Substitutions in an antibody Fv directed at a radical SAM extension protein

Target sequence: MDAINATAKRGIYTGAHLILGLPGESRETILAHADKMNELPITALKLHQLQLVKGTIMAKQMKTNPEWFQFYTADEYIDLTVDFIERLSPDIAIERFVSQSPKDLLISPDWGLKNFEFVAKVEKRLEERGTWQGKLRAKNE

Starting Fv: VH: EVQLVESGGGLVQPGGSLRLSCAASEFNIRYVAVSWVRQAPGKGLEWVSVIVLLGQTRYADSVKGRFTISRDSSKNTLYLQMNSLRAEDTAVYYCARYDDDDDREYWGQGTLVTVSS VL: DIQMTQPPSPLFASVGDRVTITCRASQSIINIYAWYQQKPGKAPKLLIYKASTLDSGVPSRFSGSGSETEFTLTISSLQPDDFATYYCQQNGGGIWTFGQGTKVEIK

In silico complex, binder last:
């Protein structure tokens, strides 16, 4: 499925929302979304993780077929986010890395992190790895 | 309780400079997007600038090249350096953030900048 | 840049009226519209975000609707506390854009 398709309109959008890690997406596919974002005339991007919420059909499917669903640990998602950022044009401002659902409704993932705490961990990981936004982007001009 | 407190406004002549400050409490200004928004007397709200998660900045066309947004993590403070001021820059300047965790906007009380000969 | 256009001020109304304010964007935008209320001497207060979601504590007489380029704030039965200026806003693209404001005044 294509979270990117919602953002692919004719250059009339200035921002986009993207879920990193829909069910069935490989790491390679997730990271390729950065190349697609770089081709769009967008100036900002809001990222968020796949979330299971009580009362949804997906939540029922998780109960009966938990093997269909794999969620990242916080550490894994931080690495995925850094890998994605490395490929994303520095001209695209990242406004959000993760979203929140009400705690009493959220099934997974529950990392126990506020959004700002996640941002701090991503920034630390960028420093630890000696990397930055756009370091590895494909230069297709 | 999240608070944003602006300061540094005042009377300044055209062509002058002024630096506004926005002191934040109960959150770390380094890790959230924070904006400046202004309101000229009797006029509407006008977005001025934002600094986002990895330090990227954006500016309204009316202020590009004259204003610079920045932050100092050690003081937990957002700044707006305003140069080459014009009469049309006269406004109350607010700092503001949108908190995706709480789905709430937080605004300061504003600081008045008057640009007049 | 995206431009946001509202009806000019003032919009005259009486207590009990149904009031609508329509905001038009110069470009089509996905789900990033908000509505603010502002009273003199106070900072703006968020009413509605994502076009139709009420902020916590906002009375149910306020509602939002619309999509793409046209968004509407509705007050189903105007109360004395609702005389104020209303701004639409989009916050995508790293740029916040406000409409020019519509002041609702007593008729």
């Amino acid at each position: 499925m294509d979270a990117i398709n919602a953002t692919a309109k004719r250059g009339i959008y200035t921002g986009a929302h993207l879920i990193l890690g829909l069910p069935g997406e490989s790491r390679e596919t997730i990271l390729a979304h950065a190349d697609k974002m770089n081709e769009l005339p967008i100036t900002a991007l809001k990222l968020h993780q796949l979330q299971l919420v009580k009362g949804t059909i997906m939540a029922k499917q998780m109960k009966t077929n938990p093997e269909w669903f794999q969620f990242y640990t916080a550490d894994e998602y931080i690495d995925l986010t850094v890998d994605f950022i490395e490929r994303l044009s520095p001209d695209i401002a990242i406004e959000r890395f993760v979203s929140q659902s009400p705690k009493d409704l959220l099934i997974s993932p529950d990392w126990g992190l506020k959004n700002f705490e996640f941002v701090a961990k991503v920034e630390k990981r960028l420093e630890e790895r000696g990397t930055w936004q756009g370091k590895l982007r494909a230069k297709n001009e | 309780e999240v608070q944003l407190v602006e300061s540094g406004g005042g009377l300044v002549q055209p062509g002058g400079s002024l630096r506004l400050s926005c002191a934040a409490s109960e959150f770390n200004i380094r890790y959230v997007a924070v904006s400046w928004v202004r309101q000229a007397p009797g006029k509407g709200l006008e977005w001025v600038s934002v600094i986002v998660l990895l330090g990227q900045t954006r500016y309204a066309d009316s202020v590009k090249g004259r204003f610079t947004i920045s932050r100092d993590s050690s003081k937990n403070t957002l700044y707006l350096q305003m140069n080459s001021l014009r009469a049309e820059d006269t406004a109350v300047y607010y700092c503001a953030r949108y908190d995706d965790d709480d789905d709430r906007e937080y605004w300061g009380q504003g600081t008045l900048v008057t640009v007049s000969s | 840049d995206i431009q946001m256009t509202q009806p000019p001020s003032p919009l005259f109304a009486s207590v009990g009226d149904r009031v609508t304010i329509t905001c038009r964007a110069s470009q089509s935008i996905i789900n990033i519209y908000a509505w603010y209320q502002q009273k003199p001497g106070k900072a703006p207060k968020l009413l509605i975000y994502k076009a139709s979601t009420l902020d916590s504590g906002v009375p149910s007489r306020f509602s939002g609707s619309g999509s793409e380029t046209e968004f509407t704030l509705t007050i189903s039965s105007l109360q004395p506390d609702d005389f104020a200026t209303y701004y639409c806003q989009q916050n995508g693209g790293g740029i916040w854009t406000f409409g020019q404001g519509t002041k609702v005044e007593i008729k």

The target was a radical SAM C-terminal extension domain-containing protein from Draconibacterium halophilum, possibly a single domain of it. All structures and binding effects here were computed, not measured, and may be mistaken. HC and LC mark the antibody's heavy and light chains, each numbered sequentially; residues without these labels belong to the target.

The site combined a stretch running from D91 to F97 with a helical surface bearing N115, F116, V119 and E123. In the starting model, CDR-H2 lay along the former, CDR-H1 and CDR-H3 met the latter, and CDR-L3 made backbone hydrogen bonds to T43 and E95.

1. HC L53W replaced a CDR-H2 leucine that packed against E95, R96, F97 and V119. Predicted affinity decreased sharply from that of the starting design. No reliable pose emerged, but the indole was probably too large for the space between these residues.

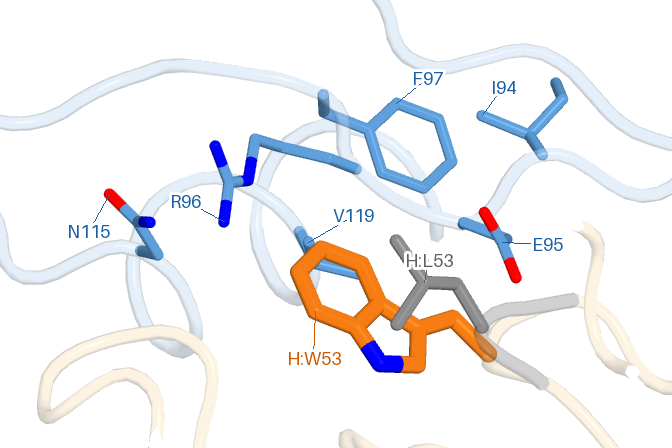
HC L53W near target E95, R96, F97 and V119, with the old side chain gray, the new one orange and target residues blue. In every panel, a dashed line is a polar contact in that particular model; a bond that most other predictions lack is treated as absent in the text.

2. LC S28N changed a CDR-L1 serine that grazed I12. The variant ranked level with the running best. The asparagine found no lasting partner, suggesting a peripheral position, and HC D101 lost its packing on K114 at no evident cost.

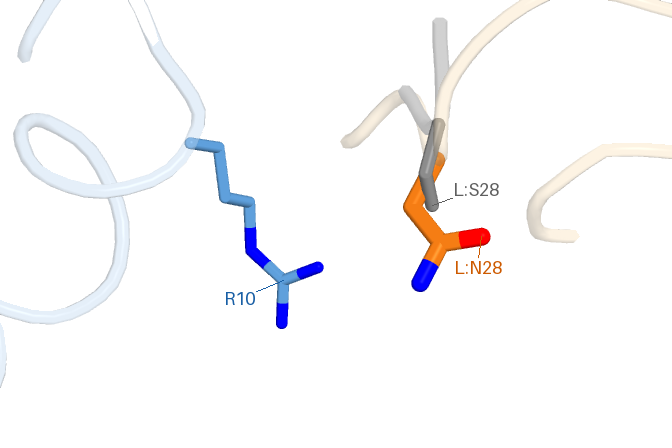
LC S28N near target R10, with the old binder laid onto the new pose.

3. HC L54F/LC I30S altered a CDR-H2 leucine resting on I85, F97 and L126, and a CDR-L1 isoleucine with no steady contact. The pair scored far below the running best. The phenylalanine kept those partners and added V122 and E123, while HC L53 lost R96 and the serine stayed unengaged. The ring may have crowded this hydrophobic patch, although the two substitutions were not separated.

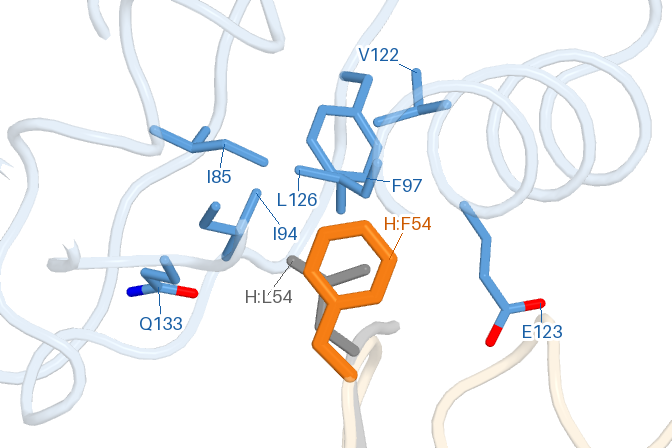
HC L54F among target I85, F97, V122, E123 and L126.

4. HC R30Y/L54V replaced the CDR-H1 arginine that formed a salt bridge with E123, along with the same leucine. This was predicted to weaken binding greatly, and the complex could not be modelled with confidence. Tyrosine lacks the positive charge and valine has less reach than leucine; either could have been responsible.

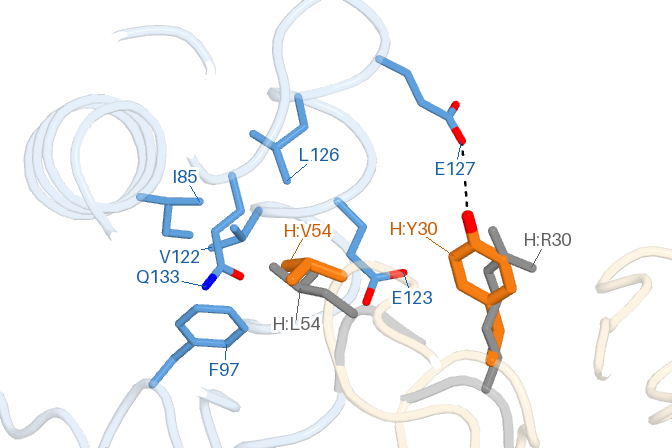
HC R30Y/L54V with target I85, F97, E123 and L126.

5. LC I30V shortened the unengaged CDR-L1 isoleucine. Predicted affinity was essentially unchanged. The valine only brushed H17, so a methyl group here apparently mattered little.

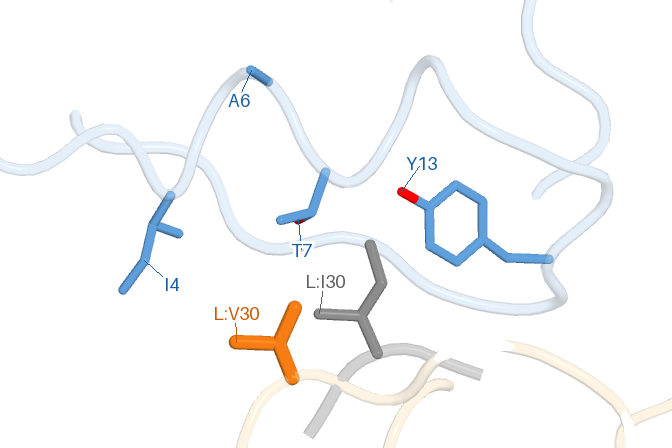
LC I30V near target I4, A6, T7 and Y13.

6. HC R58N/D102Y changed a CDR-H2 arginine hydrogen-bonded to the backbones of T43 and D91, and a CDR-H3 aspartate without a stable partner. The design ranked alongside the running best. Asparagine retained only the T43 bond, and tyrosine made no lasting contact. LC I30 gained packing on G15, while LC G94 lost its bond to E95. The arginine thus seemed dispensable in this combination.

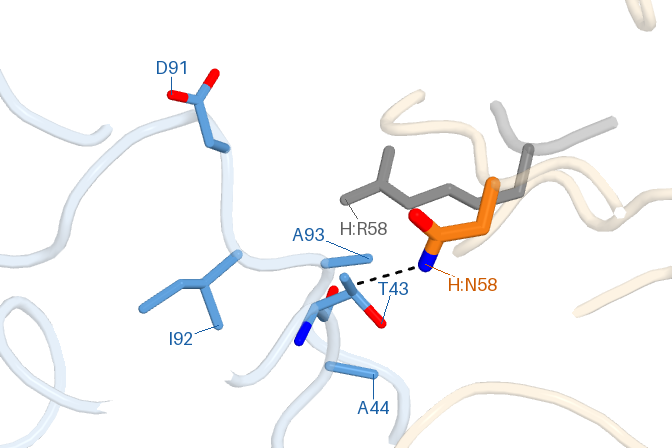
HC R58N beside target T43, D91 and I92.

7. HC D101H/LC I30K replaced a CDR-H3 aspartate that packed on K114 and N115 and bonded to the N115 backbone, together with the free CDR-L1 isoleucine. The variant ranked lower. The histidine merely skimmed Q100, and the lysine found no partner. Losing a compact hydrogen-bond acceptor near N115 was a plausible cause, though the lysine could have contributed.

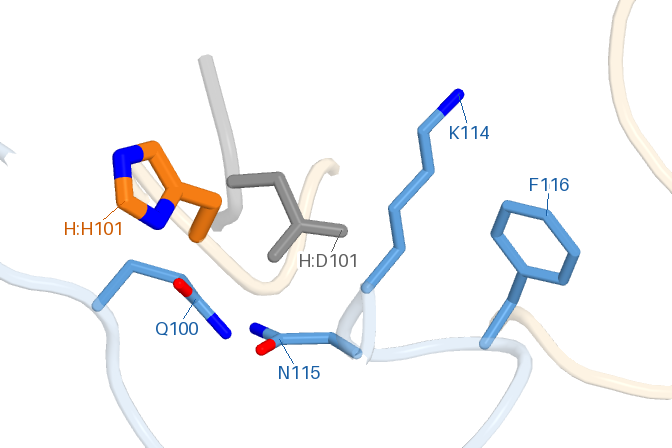
HC D101H near target Q100, K114, N115 and F116.

8. LC S28D put a negative charge on the serine position at the edge of I12. The ranking hardly moved. Like asparagine, aspartate made no steady contact, which probably explained the tolerance.

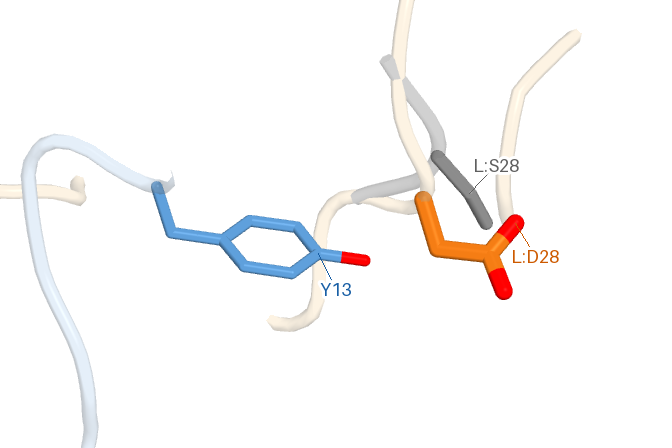
LC S28D near target Y13, with the old binder superposed on the new pose.

9. HC L54Y, made alone, replaced the leucine on I85, F97 and L126. It scored far below the running best and gave no dependable pose. Designs with phenylalanine, valine or tyrosine here had now all fared badly, suggesting that the patch suited leucine's particular size and shape, though only tyrosine was tested in isolation.

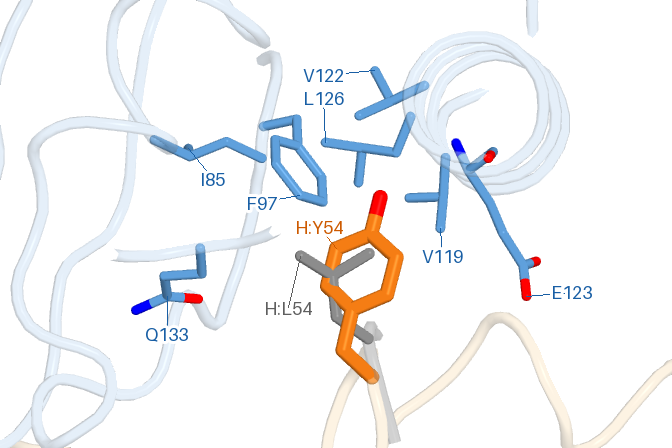
HC L54Y with target I85, F97, V122 and L126.

10. HC R30A/Y31M removed the CDR-H1 charge paired with E123 and the ring lying on F116, V119 and A120. Predicted affinity decreased steeply, and the pose was uncertain. The loop presumably lost its hold on the helix, but the shares of the salt bridge and the ring could not be told apart.

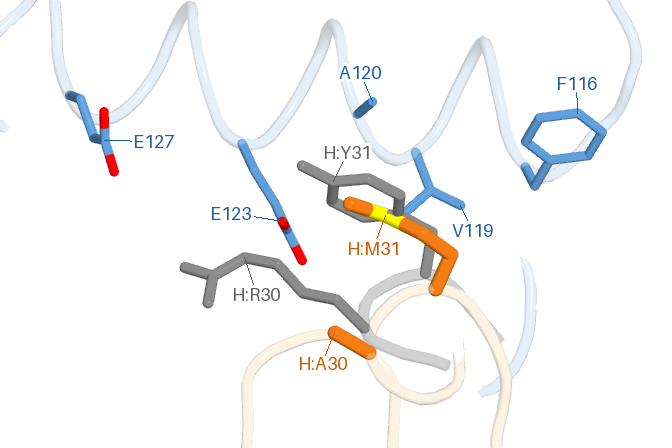
HC R30A/Y31M facing target F116, V119, A120 and E123.

11. HC A33E lengthened a CDR-H1 alanine that had no steady contact. It was predicted to strengthen binding and became the running best. The glutamate packed against E95, bringing two negative charges close, and HC D100 lost its packing on R96. Added packing might have outweighed the repulsion, but the contacts did not really explain the gain.

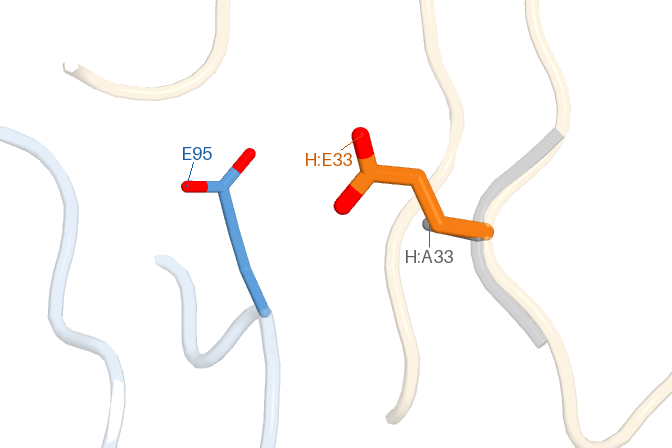
HC A33E next to target E95.

12. HC D100G removed a CDR-H3 side chain that now only lightly touched R96, Q100 and N115. The design scored above the running best and replaced it. Glycine itself made little contact, but HC D101 gained a hydrogen bond to Q100, HC Y98 packed on K46 and HC R58 on T43. Meanwhile HC L54 lost E123 and L126, and HC Q56 lost A93. A more flexible, less acidic loop may have let the neighboring side chains settle better.

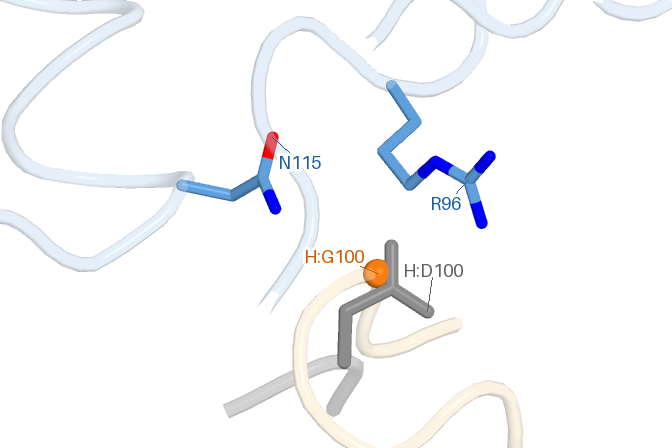
HC D100G near target R96 and N115.

13. LC G93A added a methyl group to a CDR-L3 glycine whose backbone bonded to T43. Predicted affinity held steady, and the glycine was kept. Alanine preserved the bond and packed on Y13 and T14, so there seemed to be room for it but little to gain.

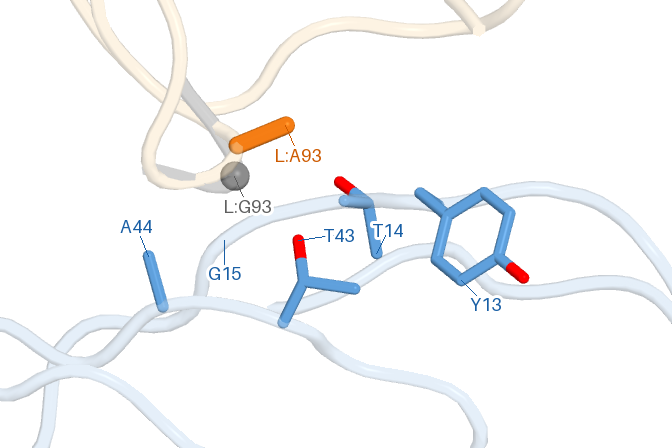
LC G93A beside target Y13, T14 and T43.

14. HC Y98W/D103Q changed two CDR-H3 residues, a tyrosine packed on K46 and an aspartate salt-bridged to R96. The pair was predicted to weaken binding. Tryptophan still lay on K46, but glutamine scarcely reached R96, and HC D101 lost a hydrogen bond to N115. The missing charge pair was a likely cause, although the larger ring could also have disturbed the loop.

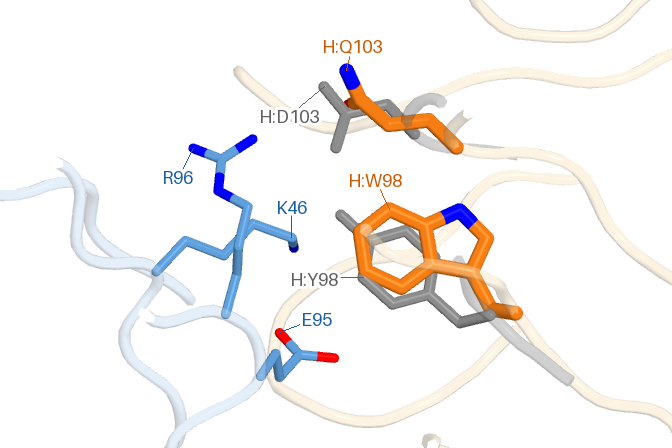
HC Y98W/D103Q with target K46, E95 and R96.

15. LC S28G deleted the serine side chain, which by now just touched T7. This ranked about the same as the running best. Glycine had no stable contact either, consistent with a position that contributed little.

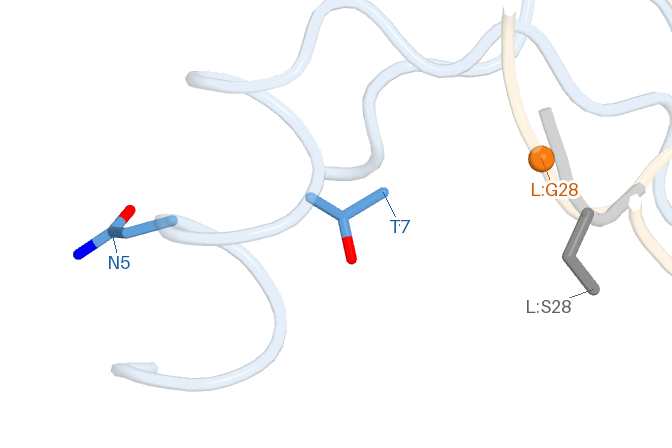
LC S28G near target N5 and T7.

16. HC V52F/LC I32E replaced a CDR-H2 valine packed on A93 and a CDR-L1 isoleucine that grazed K46. Predicted affinity increased, and this became the running best. The phenylalanine covered both A93 and E95, while the glutamate formed a salt bridge with K46, as did HC D103. Some contacts were given up, including HC L54 on I85 and the HC R58 bond to T43. Broader packing and charge complementarity could both have helped; neither substitution was tried alone.

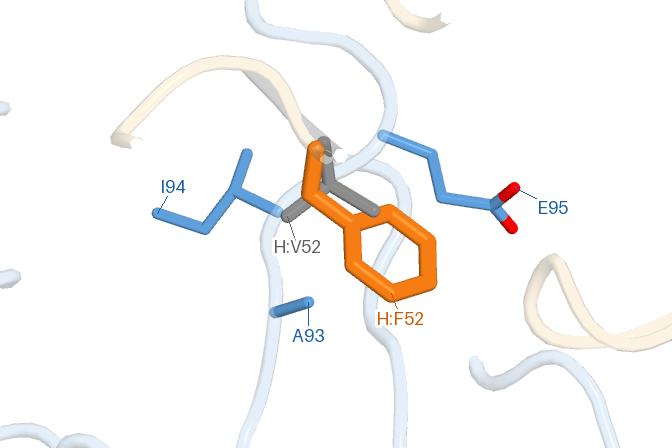
HC V52F against target A93, I94 and E95.

17. HC L53I/LC G93A changed the leucine on I94, E95, F97 and V119, and the glycine now loosely touching G15, T43, A44 and E95. The variant scored on a par with the running best and was not adopted. Isoleucine kept those partners and added R96, and alanine again met Y13 and T14. Unlike tryptophan, isoleucine matches leucine in volume, which probably allowed it to fit.

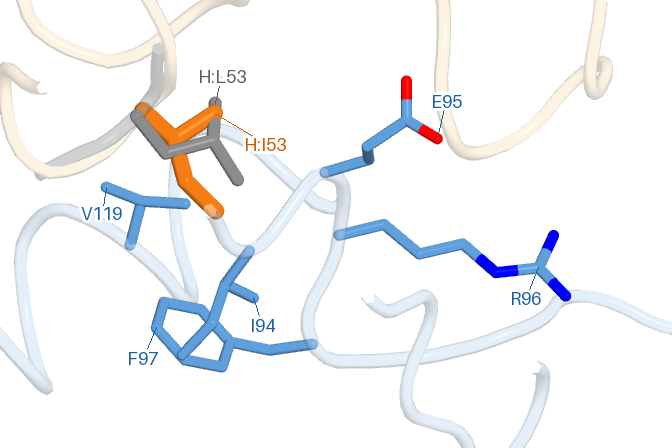
HC L53I among target I94, E95, R96, F97 and V119.

The best design overall was that of trial 16, carrying HC A33E/V52F/D100G and LC I32E. It ranked far higher than the start, and its interface was predicted with confidence.

Final Fv: VH: EVQLVESGGGLVQPGGSLRLSCAASEFNIRYVEVSWVRQAPGKGLEWVSVIFLLGQTRYADSVKGRFTISRDSSKNTLYLQMNSLRAEDTAVYYCARYDGDDDREYWGQGTLVTVSS VL: DIQMTQPPSPLFASVGDRVTITCRASQSIINEYAWYQQKPGKAPKLLIYKASTLDSGVPSRFSGSGSETEFTLTISSLQPDDFATYYCQQNGGGIWTFGQGTKVEIK

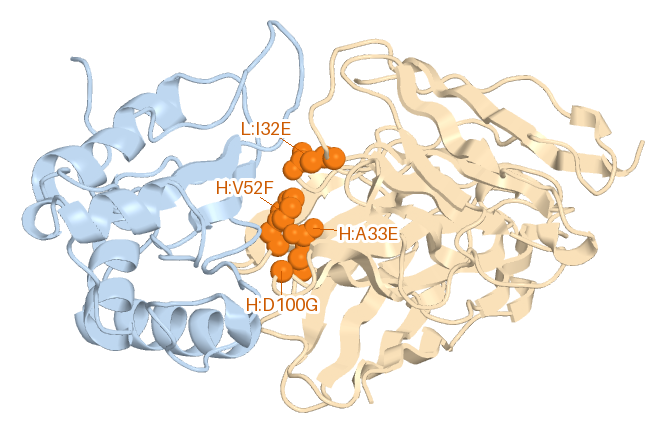
The final complex, with the target pale blue, the binder pale orange and the side chains that differ from the start as orange spheres.

The predictions favored medium-sized aliphatic side chains around target F97: leucine or isoleucine at HC 53 and leucine at HC 54. On the helix, they favored keeping HC R30 at E123 and HC Y31 over F116, V119 and A120, although these were changed only in combinations. Near K46, R96 and N115, the higher-ranking designs offered carboxylates from LC E32, HC D103 and HC D101, with glycine at HC 100. Beside A93 and E95 they carried phenylalanine at HC 52 and, despite its charge, glutamate at HC 33.

The models argued against large rings at HC 53 and 54, and against combinations that stripped the charge from HC 30, 101 or 103. Small changes at LC 28, 30 and 93 offered no predicted advantage.